How does a binder take hold of a surface where greasy side chains, charged groups and bare backbone lie side by side? Hydrocarbon gains from being buried, but a charge or a backbone amide gives up its water willingly only in exchange for a partner. This site on the bacterial sulfurtransferase TusA, built from strands, a helix and nearby loops, poses that problem to a nanobody.

The target's sequence is: MPETNRLAAEGAVLDTSGLACPLPVLKARKALRDVAPGNILTIIATDPASVIDFRHFCDVSGNELVSQTESAGIFTYVIRRGEATAGKR

The starting nanobody is: QVQLVESGGGVVQPGRSLRLSCAASGFTLSSRLSGWYRQAPGKQRELVASITAKVAYPNYADSVKGRFTISRDNSKNTMYLQMNSLKPEDTAVYYCATYEGDVVRLSDPDHWGQGTQVTVSS

Predicted structure:
């Protein structure tokens, strides 16, 4: 059984392709409120500035940037929702 | 009302190709993440390929990478799956599906077509 395909199919996906920063991070922040701690949100983006934005967001918000990949101008971020982290915004 | 209609399925020999079509109505394919799924006998329905809304960026299951190509024609509001180098394990009912909202779960599309049978056998 392809666990990667099943995991991606069960995780939440947010498509921010075509959006300019800061919109991808703002939408991801909103979406993460509805993702239970420990669960994954996958974000698709096309603005290359999103690389720095998502890295900074995860650094300060207590959410884990599990992976960051790029192919053909498409950026994919896998973020794990942190536990109830009151210290970071 | 959202409707999805698949066509193009059939019986082919291994190594051959098929092109599936998914005609959408009641919504614009470029406004939603959409994809192709398949269900083989006795197995769970699985994601084969997905395509993002505005930029039409494809993603594929590992089992079909390099053989299948998802695409979209916005002027016809139709999504396609080009299936090359078909194998017996590709035998399944193929469904197109779409999602509502910005955040989606790929395992739980909101709307499904009725399916088209693809059979790969000698």
């Amino acid at each position: 059984m392809p666990e990667t395909n099943r995991l991606a199919a069960e995780g939440a996906v947010l498509d921010t392709s075509g959006l300019a920063c800061p919109l991808p991070v703002l939408k991801a922040r909103k979406a993460l409120r509805d993702v239970a701690p420990g669960n994954i949100l996958t974000i698709i983006a096309t603005d290359p500035a999103s690389v720095i934005d998502f890295r900074h967001f995860c650094d300060v918000s207590g959410n884990e940037l599990v992976s960051q990949t790029e192919s053909a101008g498409i950026f994919t971020y896998v973020i794990r929702r942190g536990e109830a982290t009151a210290g970071k915004r | 009302q959202v409707q999805l209609v698949e066509s193009g399925g059939g019986v082919v020999q291994p190594g051959r190709s098929l092109r599936l079509s998914c005609a959408a109505s009641g919504f614009t394919l470029s406004s939603r993440l959409s994809g192709w799924y398949r269900q083989a006998p006795g197995k769970q329905r699985e994601l084969v390929a997905s395509i993002t809304a505005k930029v039409a960026y494809p993603n594929y299951a590992d089992s079909v990478k390099g053989r299948f190509t998802i695409s979209r024609d916005n002027s016809k509001n139709t999504m396609y799956l080009q299936m090359n180098s078909l194998k017996p394990e590709d035998t399944a009912v193929y469904y197109c599906a779409t999602y509502e909202g910005d955040v989606v779960r790929l395992s739980d599309p909101d709307h499904w077509g009725q399916g088209t049978q693809v059979t790969v056998s000698s």

Residues are numbered sequentially along each chain, with no antibody scheme. Every structure here is predicted, and every effect comes from comparing computed interfaces rather than from measurement.

The nanobody starts out using two loops. In CDR2, Thr52, Ala53, Val55 and Tyr57 face the target's Asp15, Ser17, Ile44 and Ile74. In CDR3, the stretch from Asp102 to Ser107 meets the target's Ala9, the strand bearing Val13 and Leu14, and the helix bearing Lys27 and Ala31.

What happens when L106Q puts an amide in place of a CDR3 leucine? Predicted binding is about the same, and the starting design stays. The binder's Leu106 rests against the target's Ala9 and Val13, so a polar replacement might seem costly. The glutamine cannot be placed reliably, however, and the contacts do not tell us why it is tolerated.

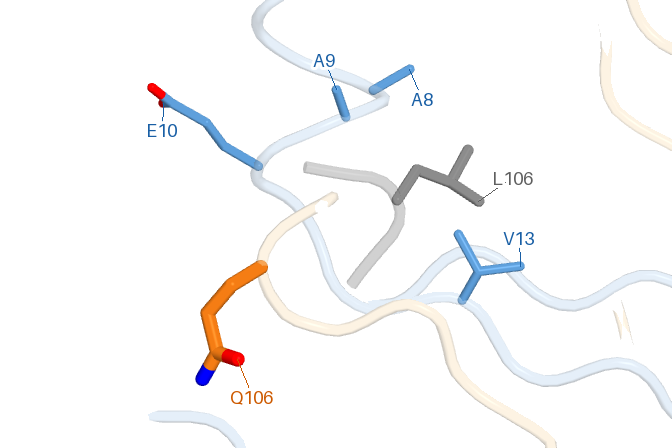
L106Q, with the variant laid onto the earlier pose, shows the old side chain in gray, the new one in orange, and the target's Ala8, Ala9, Glu10 and Val13 in blue. Throughout, dashed lines are the polar contacts of just the one model drawn; the text goes by what most predictions agree on, which may be fewer bonds.

Suppose both loops get a larger side chain, with T52K and V103W together? The modelled interaction gets weaker. Beforehand, the binder's Thr52 lies against the target's Ile44, and its Val103 against Leu14 and Ala31; afterwards, neither position has a trustworthy placement. A charge beside isoleucine or the bulk of tryptophan could be responsible, and this round cannot separate them.

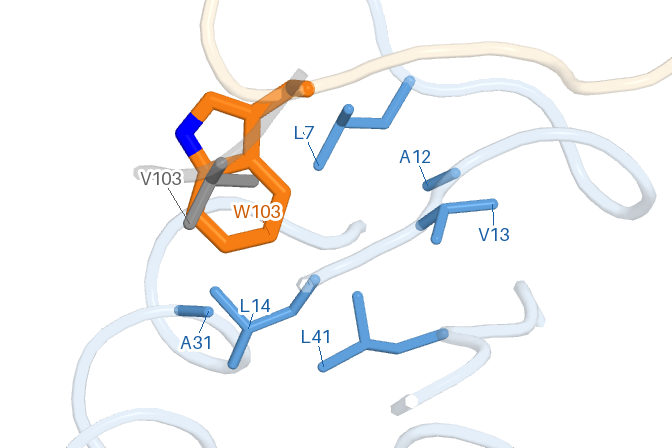
V103W is shown among the target's Ala12, Val13, Leu14, Ala31 and Leu41.

How about Y57T in CDR2 paired with L106I in CDR3? This pair is predicted to weaken binding. The original tyrosine covers the target's Ile74 and the leucine meets Ala9 and Val13, while the variant's pose is uncertain. Threonine may be too short, or isoleucine may branch awkwardly, but neither mutation can be singled out.

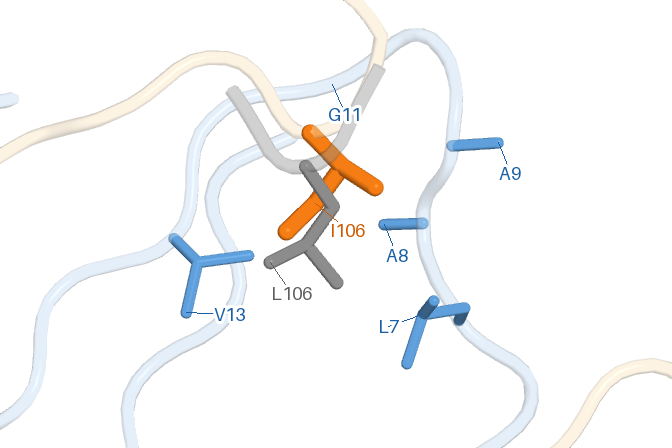
L106I appears beside the target's Leu7, Ala9, Gly11 and Val13.

What if position 57 loses only its hydroxyl, through Y57F? The modelled interaction holds steady, and the mutation is not kept. Phenylalanine retains the target's Ile74 and also reaches Ile44, while the binder's Leu106 loses touch with the target's Ala9. Against these hydrophobic strand residues, the hydroxyl appears dispensable.

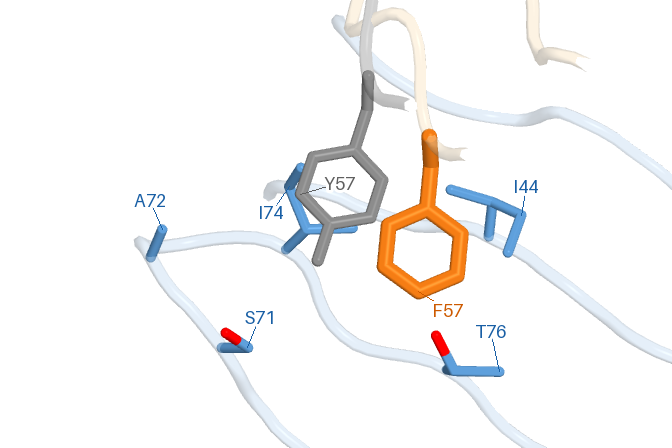
Y57F is drawn with the target's Ile44, Ser71, Ala72, Ile74 and Thr76.

Does reversing a CDR2 charge with K54E matter? There is no appreciable change in predicted binding. Lysine and glutamate alike only graze the target's Ser17, although the binder's Leu47 picks up a contact with the target's Leu7. Position 54 probably stays mostly in water, where either charge is comfortable.

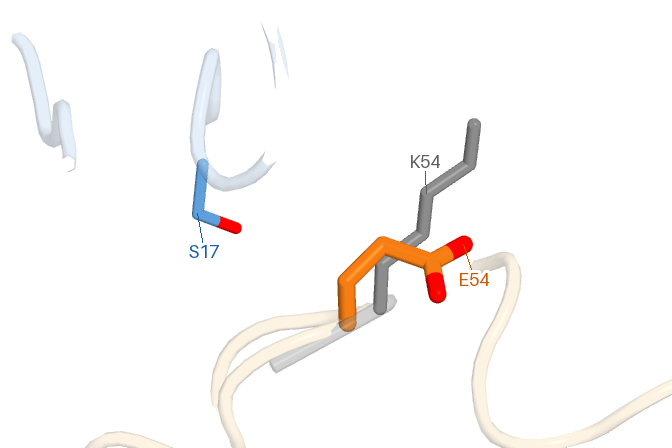
K54E is shown near the target's Ser17.

And S107V, which makes a small polar CDR3 residue hydrophobic? The modelled interface comes out about level. Serine sits against the target's Ala9 and hydrogen-bonds to its backbone. Valine gives up those bonds and leans on the target's Glu10, and the binder's Leu106 also leaves Ala9. The hold on this target loop therefore seems to be exchangeable.

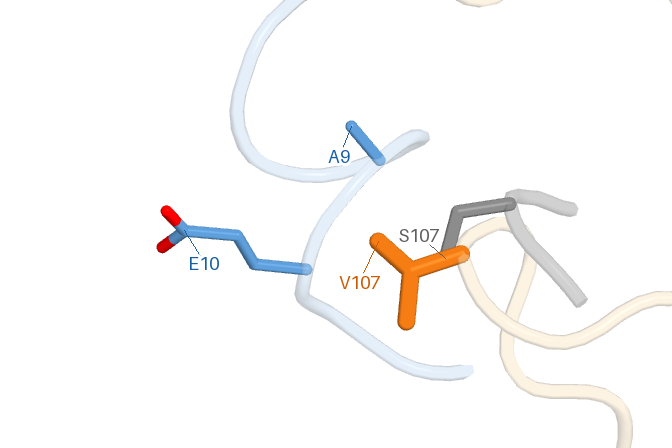
S107V appears next to the target's Ala9 and Glu10.

What comes of trading one positive CDR3 side chain for another, with R105K? Binding is predicted to stay much as it is. Both residues merely brush the target's Ala9, Gly11 and Ala12, so there is presumably little to lose, and the binder's Leu106 again slips off Ala9. The starting nanobody remains the best design so far.

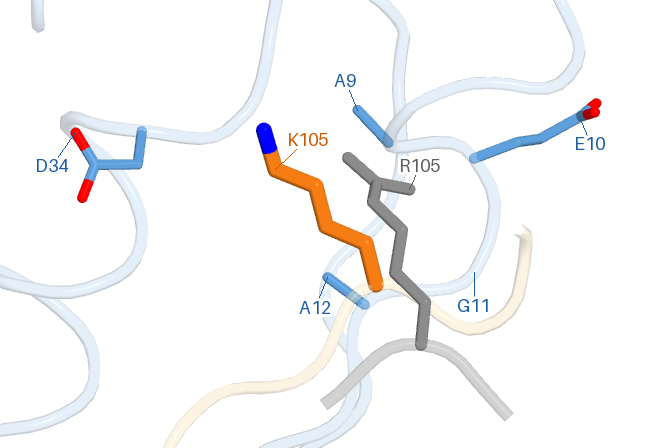
R105K is drawn with the target's Ala9, Gly11, Ala12 and Asp34.

What would you expect from V55I in CDR2 together with S107R? The modelled interface deteriorates. The binder's Val55 had nestled against the target's Ser17 and Ile74, and its Ser107 had bonded to Ala9, but neither replacement can be located with confidence. Both are larger, so crowding is plausible, though we cannot say at which position.

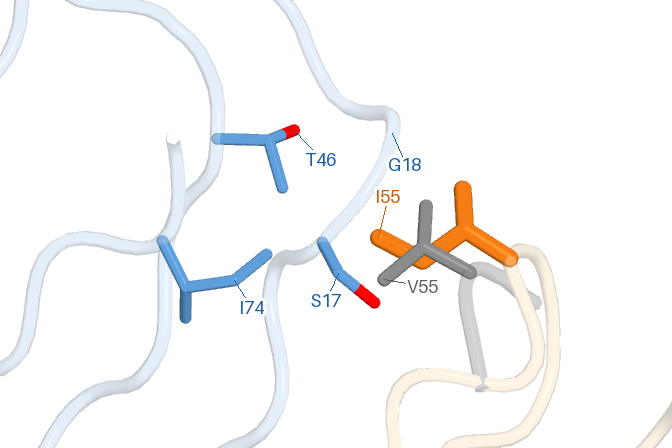
V55I is shown with the target's Ser17, Gly18, Thr46 and Ile74.

What if Y57F returns, this time alongside V103F in CDR3? The modelled interaction gets much stronger, and this becomes the best design so far. Where valine reached only the target's Leu14 and Ala31, Phe103 also meets Ala12, Asp34, Val35 and Leu41, spanning a largely hydrophobic pocket between strands and helix. The binder's Phe57 adds the target's Ile44 to Ile74, its Asp102 gains a backbone hydrogen bond with Asp15, and its Leu106 lets go of Ala9.

Since Y57F alone changed little, V103F probably supplies the gain, though the two may cooperate. A phenyl ring seems to fill space that valine leaves empty. Tryptophan may have overfilled it, but the accompanying T52K clouds that comparison.

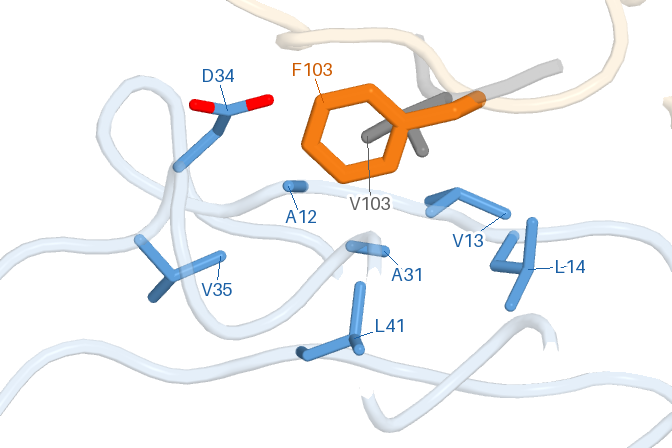
V103F is surrounded by the target's Ala12, Leu14, Ala31, Asp34, Val35 and Leu41.

With both phenylalanines carried forward, what does another CDR3 ring, D102Y, do? It is predicted to weaken binding. The binder's Asp102 forms a salt bridge with Lys27 on the target's helix, as well as the backbone bond to Asp15. Tyrosine preserves the backbone bond but has no charge to offer the lysine, which is the likely cost.

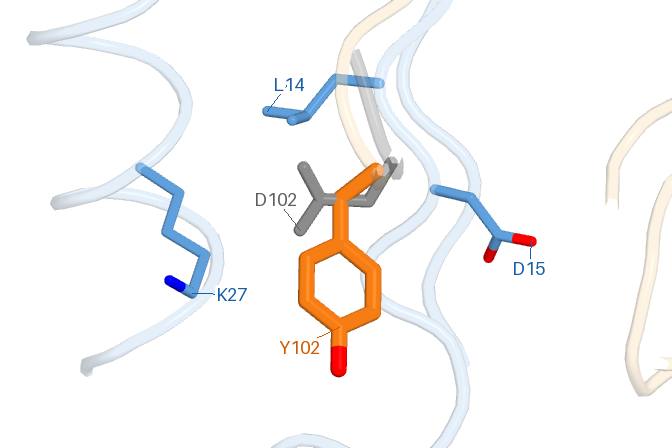
D102Y appears with the target's Leu14, Asp15 and Lys27.

How does the design respond to N59M, which swaps a CDR2 amide for a flexible nonpolar chain? The modelled interface improves, and Met59 joins the two phenylalanines in the best design so far. The binder's Asn59 had rested on the target's Leu7, whereas methionine makes no consistent contact with the target. The contacts do not explain this gain.

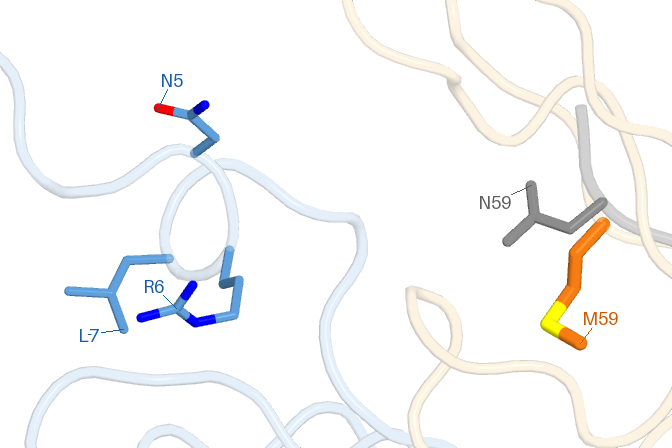
N59M is drawn near the target's Asn5, Arg6 and Leu7.

How does D102Y fare now that Met59 is in place? Once more the modelled interaction gets weaker. This time the tyrosine lies against the target's Leu14 while keeping the backbone bond to Asp15, but the salt bridge to Lys27 is gone. Some extra hydrophobic contact apparently does not repay the lost charge pair.

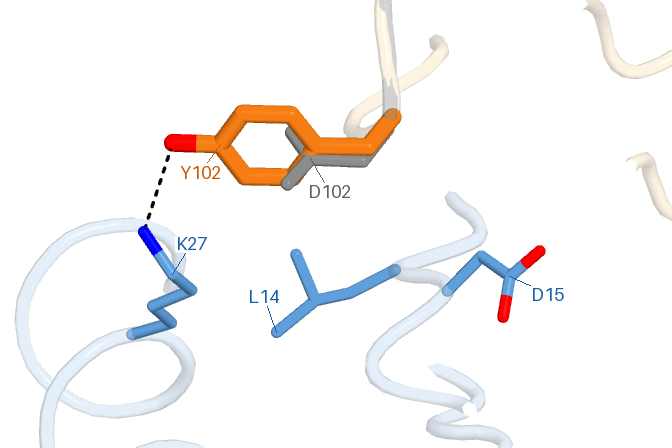
D102Y, in the Met59 design, is shown with the target's Leu14, Asp15 and Lys27.

What does T52H do by bringing an imidazole into CDR2? Predicted binding weakens. In the best design so far, Thr52 only skims the target's Asp15 and Ile44. Histidine settles onto Ile44, but the binder's Phe57 loses both Ile44 and Ile74, and its Val55 loses the target's Ser17. The larger residue seems to win its contact by displacing its neighbours.

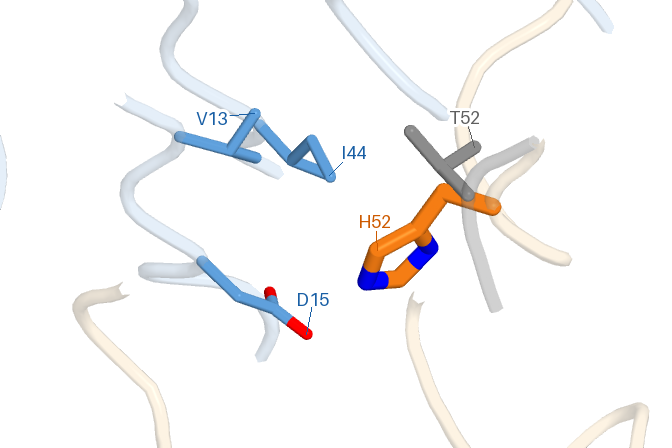
T52H, with the old binder laid onto the new pose, appears beside the target's Val13, Asp15 and Ile44.

And if T52H comes with A53L next door? The modelled interface deteriorates. Histidine again takes the target's Ile44, while leucine finds no steady partner where alanine had grazed Asp15. The binder's Lys54 gains a hydrogen bond to the target's Ser17, and its Val55 trades Ser17 for Ile44, yet Phe57 loses both isoleucines. This resembles T52H alone, so the leucine need not be to blame.

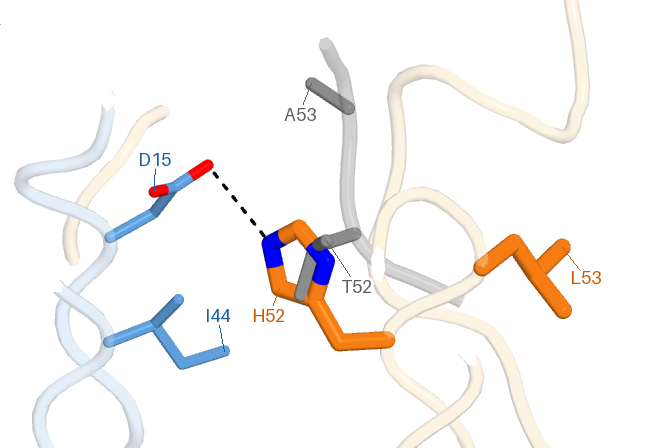
T52H and A53L are drawn with the target's Asp15 and Ile44.

Over in CDR1, what is the effect of L33M? The modelled interaction is essentially unchanged, so leucine stays. Either side chain rests on Val13 in the target's strand, which suggests that this spot accepts hydrophobic residues of similar size, whether branched or not.

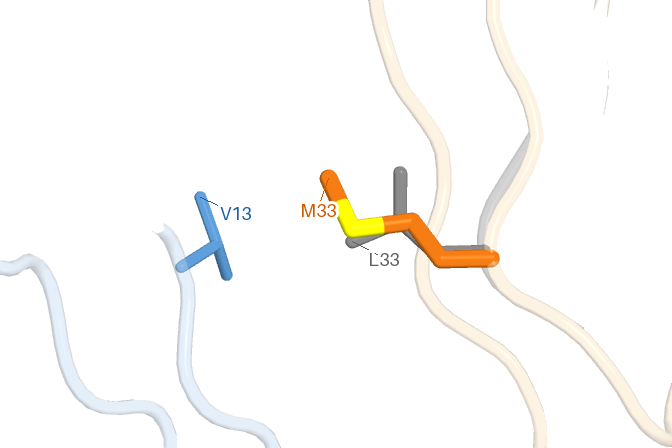
L33M is shown beside the target's Val13.

What happens when T52H and D102Y are made together? The modelled interaction gets far weaker. Tyrosine keeps the backbone bond to the target's Asp15 and leans on that residue, but forfeits Lys27, while histidine scarcely reaches Val13. The binder's Val55 loses the target's Ser17 and Ile74, and its Phe57 loses Ile44. Its Lys54 now forms a salt bridge with Asp15 and engages Ser17 and Ile74, evidently without making up the difference. Each mutation is unfavorable alone, and their costs appear to accumulate.

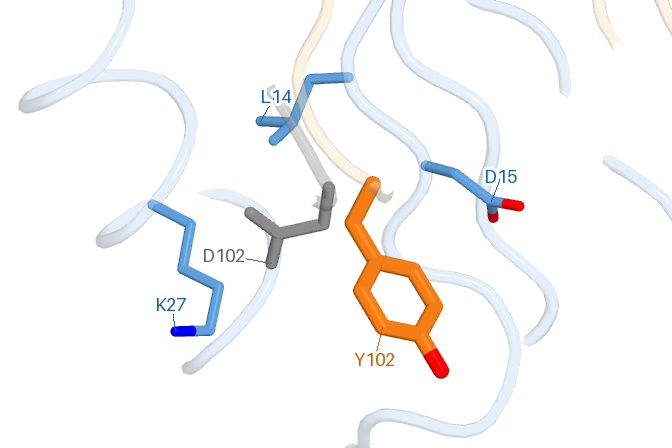
D102Y, from the pair with T52H, appears with the target's Leu14, Asp15 and Lys27.

What about F103E, exchanging a CDR3 ring for a carboxylate? The modelled interface deteriorates sharply. Phenylalanine had occupied the pocket around the target's Leu14, Ala31, Val35 and Leu41, and glutamate has no dependable pose. It would presumably have to shed water among hydrocarbons, close to the target's like-charged Asp34, while giving up the ring's broad contact.

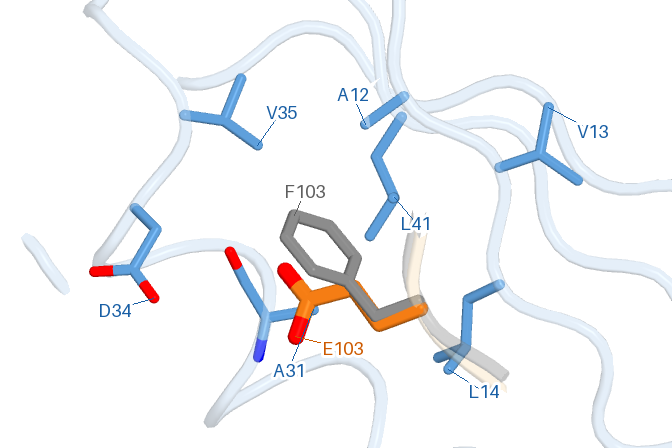
F103E is drawn among the target's Ala12, Leu14, Ala31, Asp34, Val35 and Leu41.

How does T52H behave in the company of D108S in CDR3? The combination is predicted to weaken binding. Position 108 has no lasting contact with the target as either aspartate or serine. Histidine takes the target's Ile44, which the binder's Phe57 loses; Val55 moves from the target's Ser17 and Ile74 to Ile44, and the binder's Lys54 bonds to Asp15 and Ser17. The rearranged CDR2 is the likelier cause, given what T52H does alone.

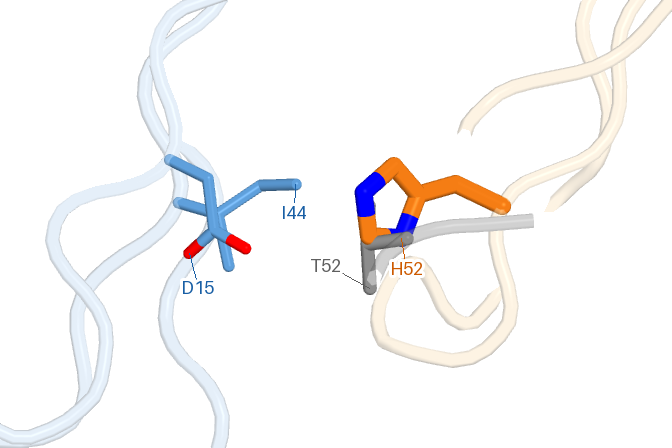
T52H, from the pair with D108S, is shown with the target's Asp15 and Ile44.

What does P58Q in CDR2 do when combined with D102Y? The modelled interaction gets weaker. Neither proline nor glutamine at position 58 keeps in touch with the target. Tyrosine holds the backbone bond to the target's Asp15 and loses the salt bridge to Lys27, as it does on its own, and that may be explanation enough.

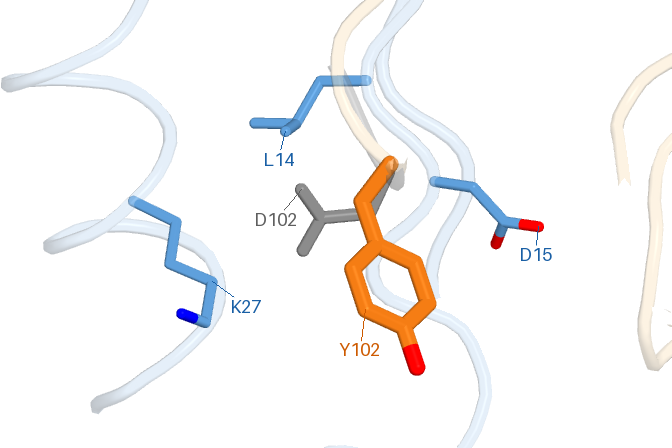
D102Y, from the pair with P58Q, is drawn with the target's Leu14, Asp15 and Lys27.

The best design overall carries Y57F, N59M and V103F. Its interface is modelled with confidence, and it is predicted to bind far more strongly than the starting nanobody.

Its sequence is: QVQLVESGGGVVQPGRSLRLSCAASGFTLSSRLSGWYRQAPGKQRELVASITAKVAFPMYADSVKGRFTISRDNSKNTMYLQMNSLKPEDTAVYYCATYEGDFVRLSDPDHWGQGTQVTVSS

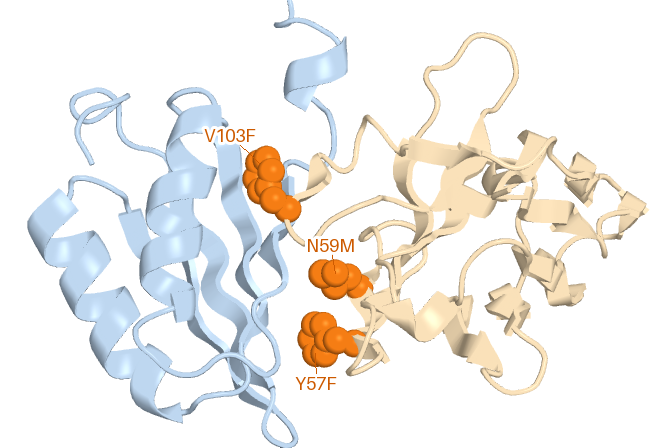
The whole final complex shows the target in pale blue and the binder in pale orange, with the side chains that differ from the start as orange spheres.

So what does this target want from a binder? Above all, the predictions favor phenylalanine at binder position 103, in the pocket lined by the target's Ala12, Leu14, Ala31, Asp34, Val35 and Leu41. Beside it they favor aspartate at 102, paired with the target's Lys27. Backbone hydrogen bonds hold this stretch of CDR3 in register, joining the binder's Asp102, Val104 and Leu106 to the target's Asp15, Val13 and Gly11 respectively, while its Arg105 bonds to the backbone of the target's Asp34.

In CDR2, the predictions favor a small residue such as threonine at 52, which appears to leave room for Val55 and an aromatic ring at 57 to cover the patch around the target's Ile44 and Ile74. They also favor methionine at 59, for reasons the contacts do not reveal. Leucine or methionine at binder position 33 serves for the target's Val13, and positions 54, 105, 106 and 107 each tolerate the single mutation tried alone in the starting design.

The changes to avoid, as far as the predictions go, are a negative charge at 103, a tyrosine that sacrifices the salt bridge at 102, and a histidine at 52 that unsettles the contacts of its neighbours.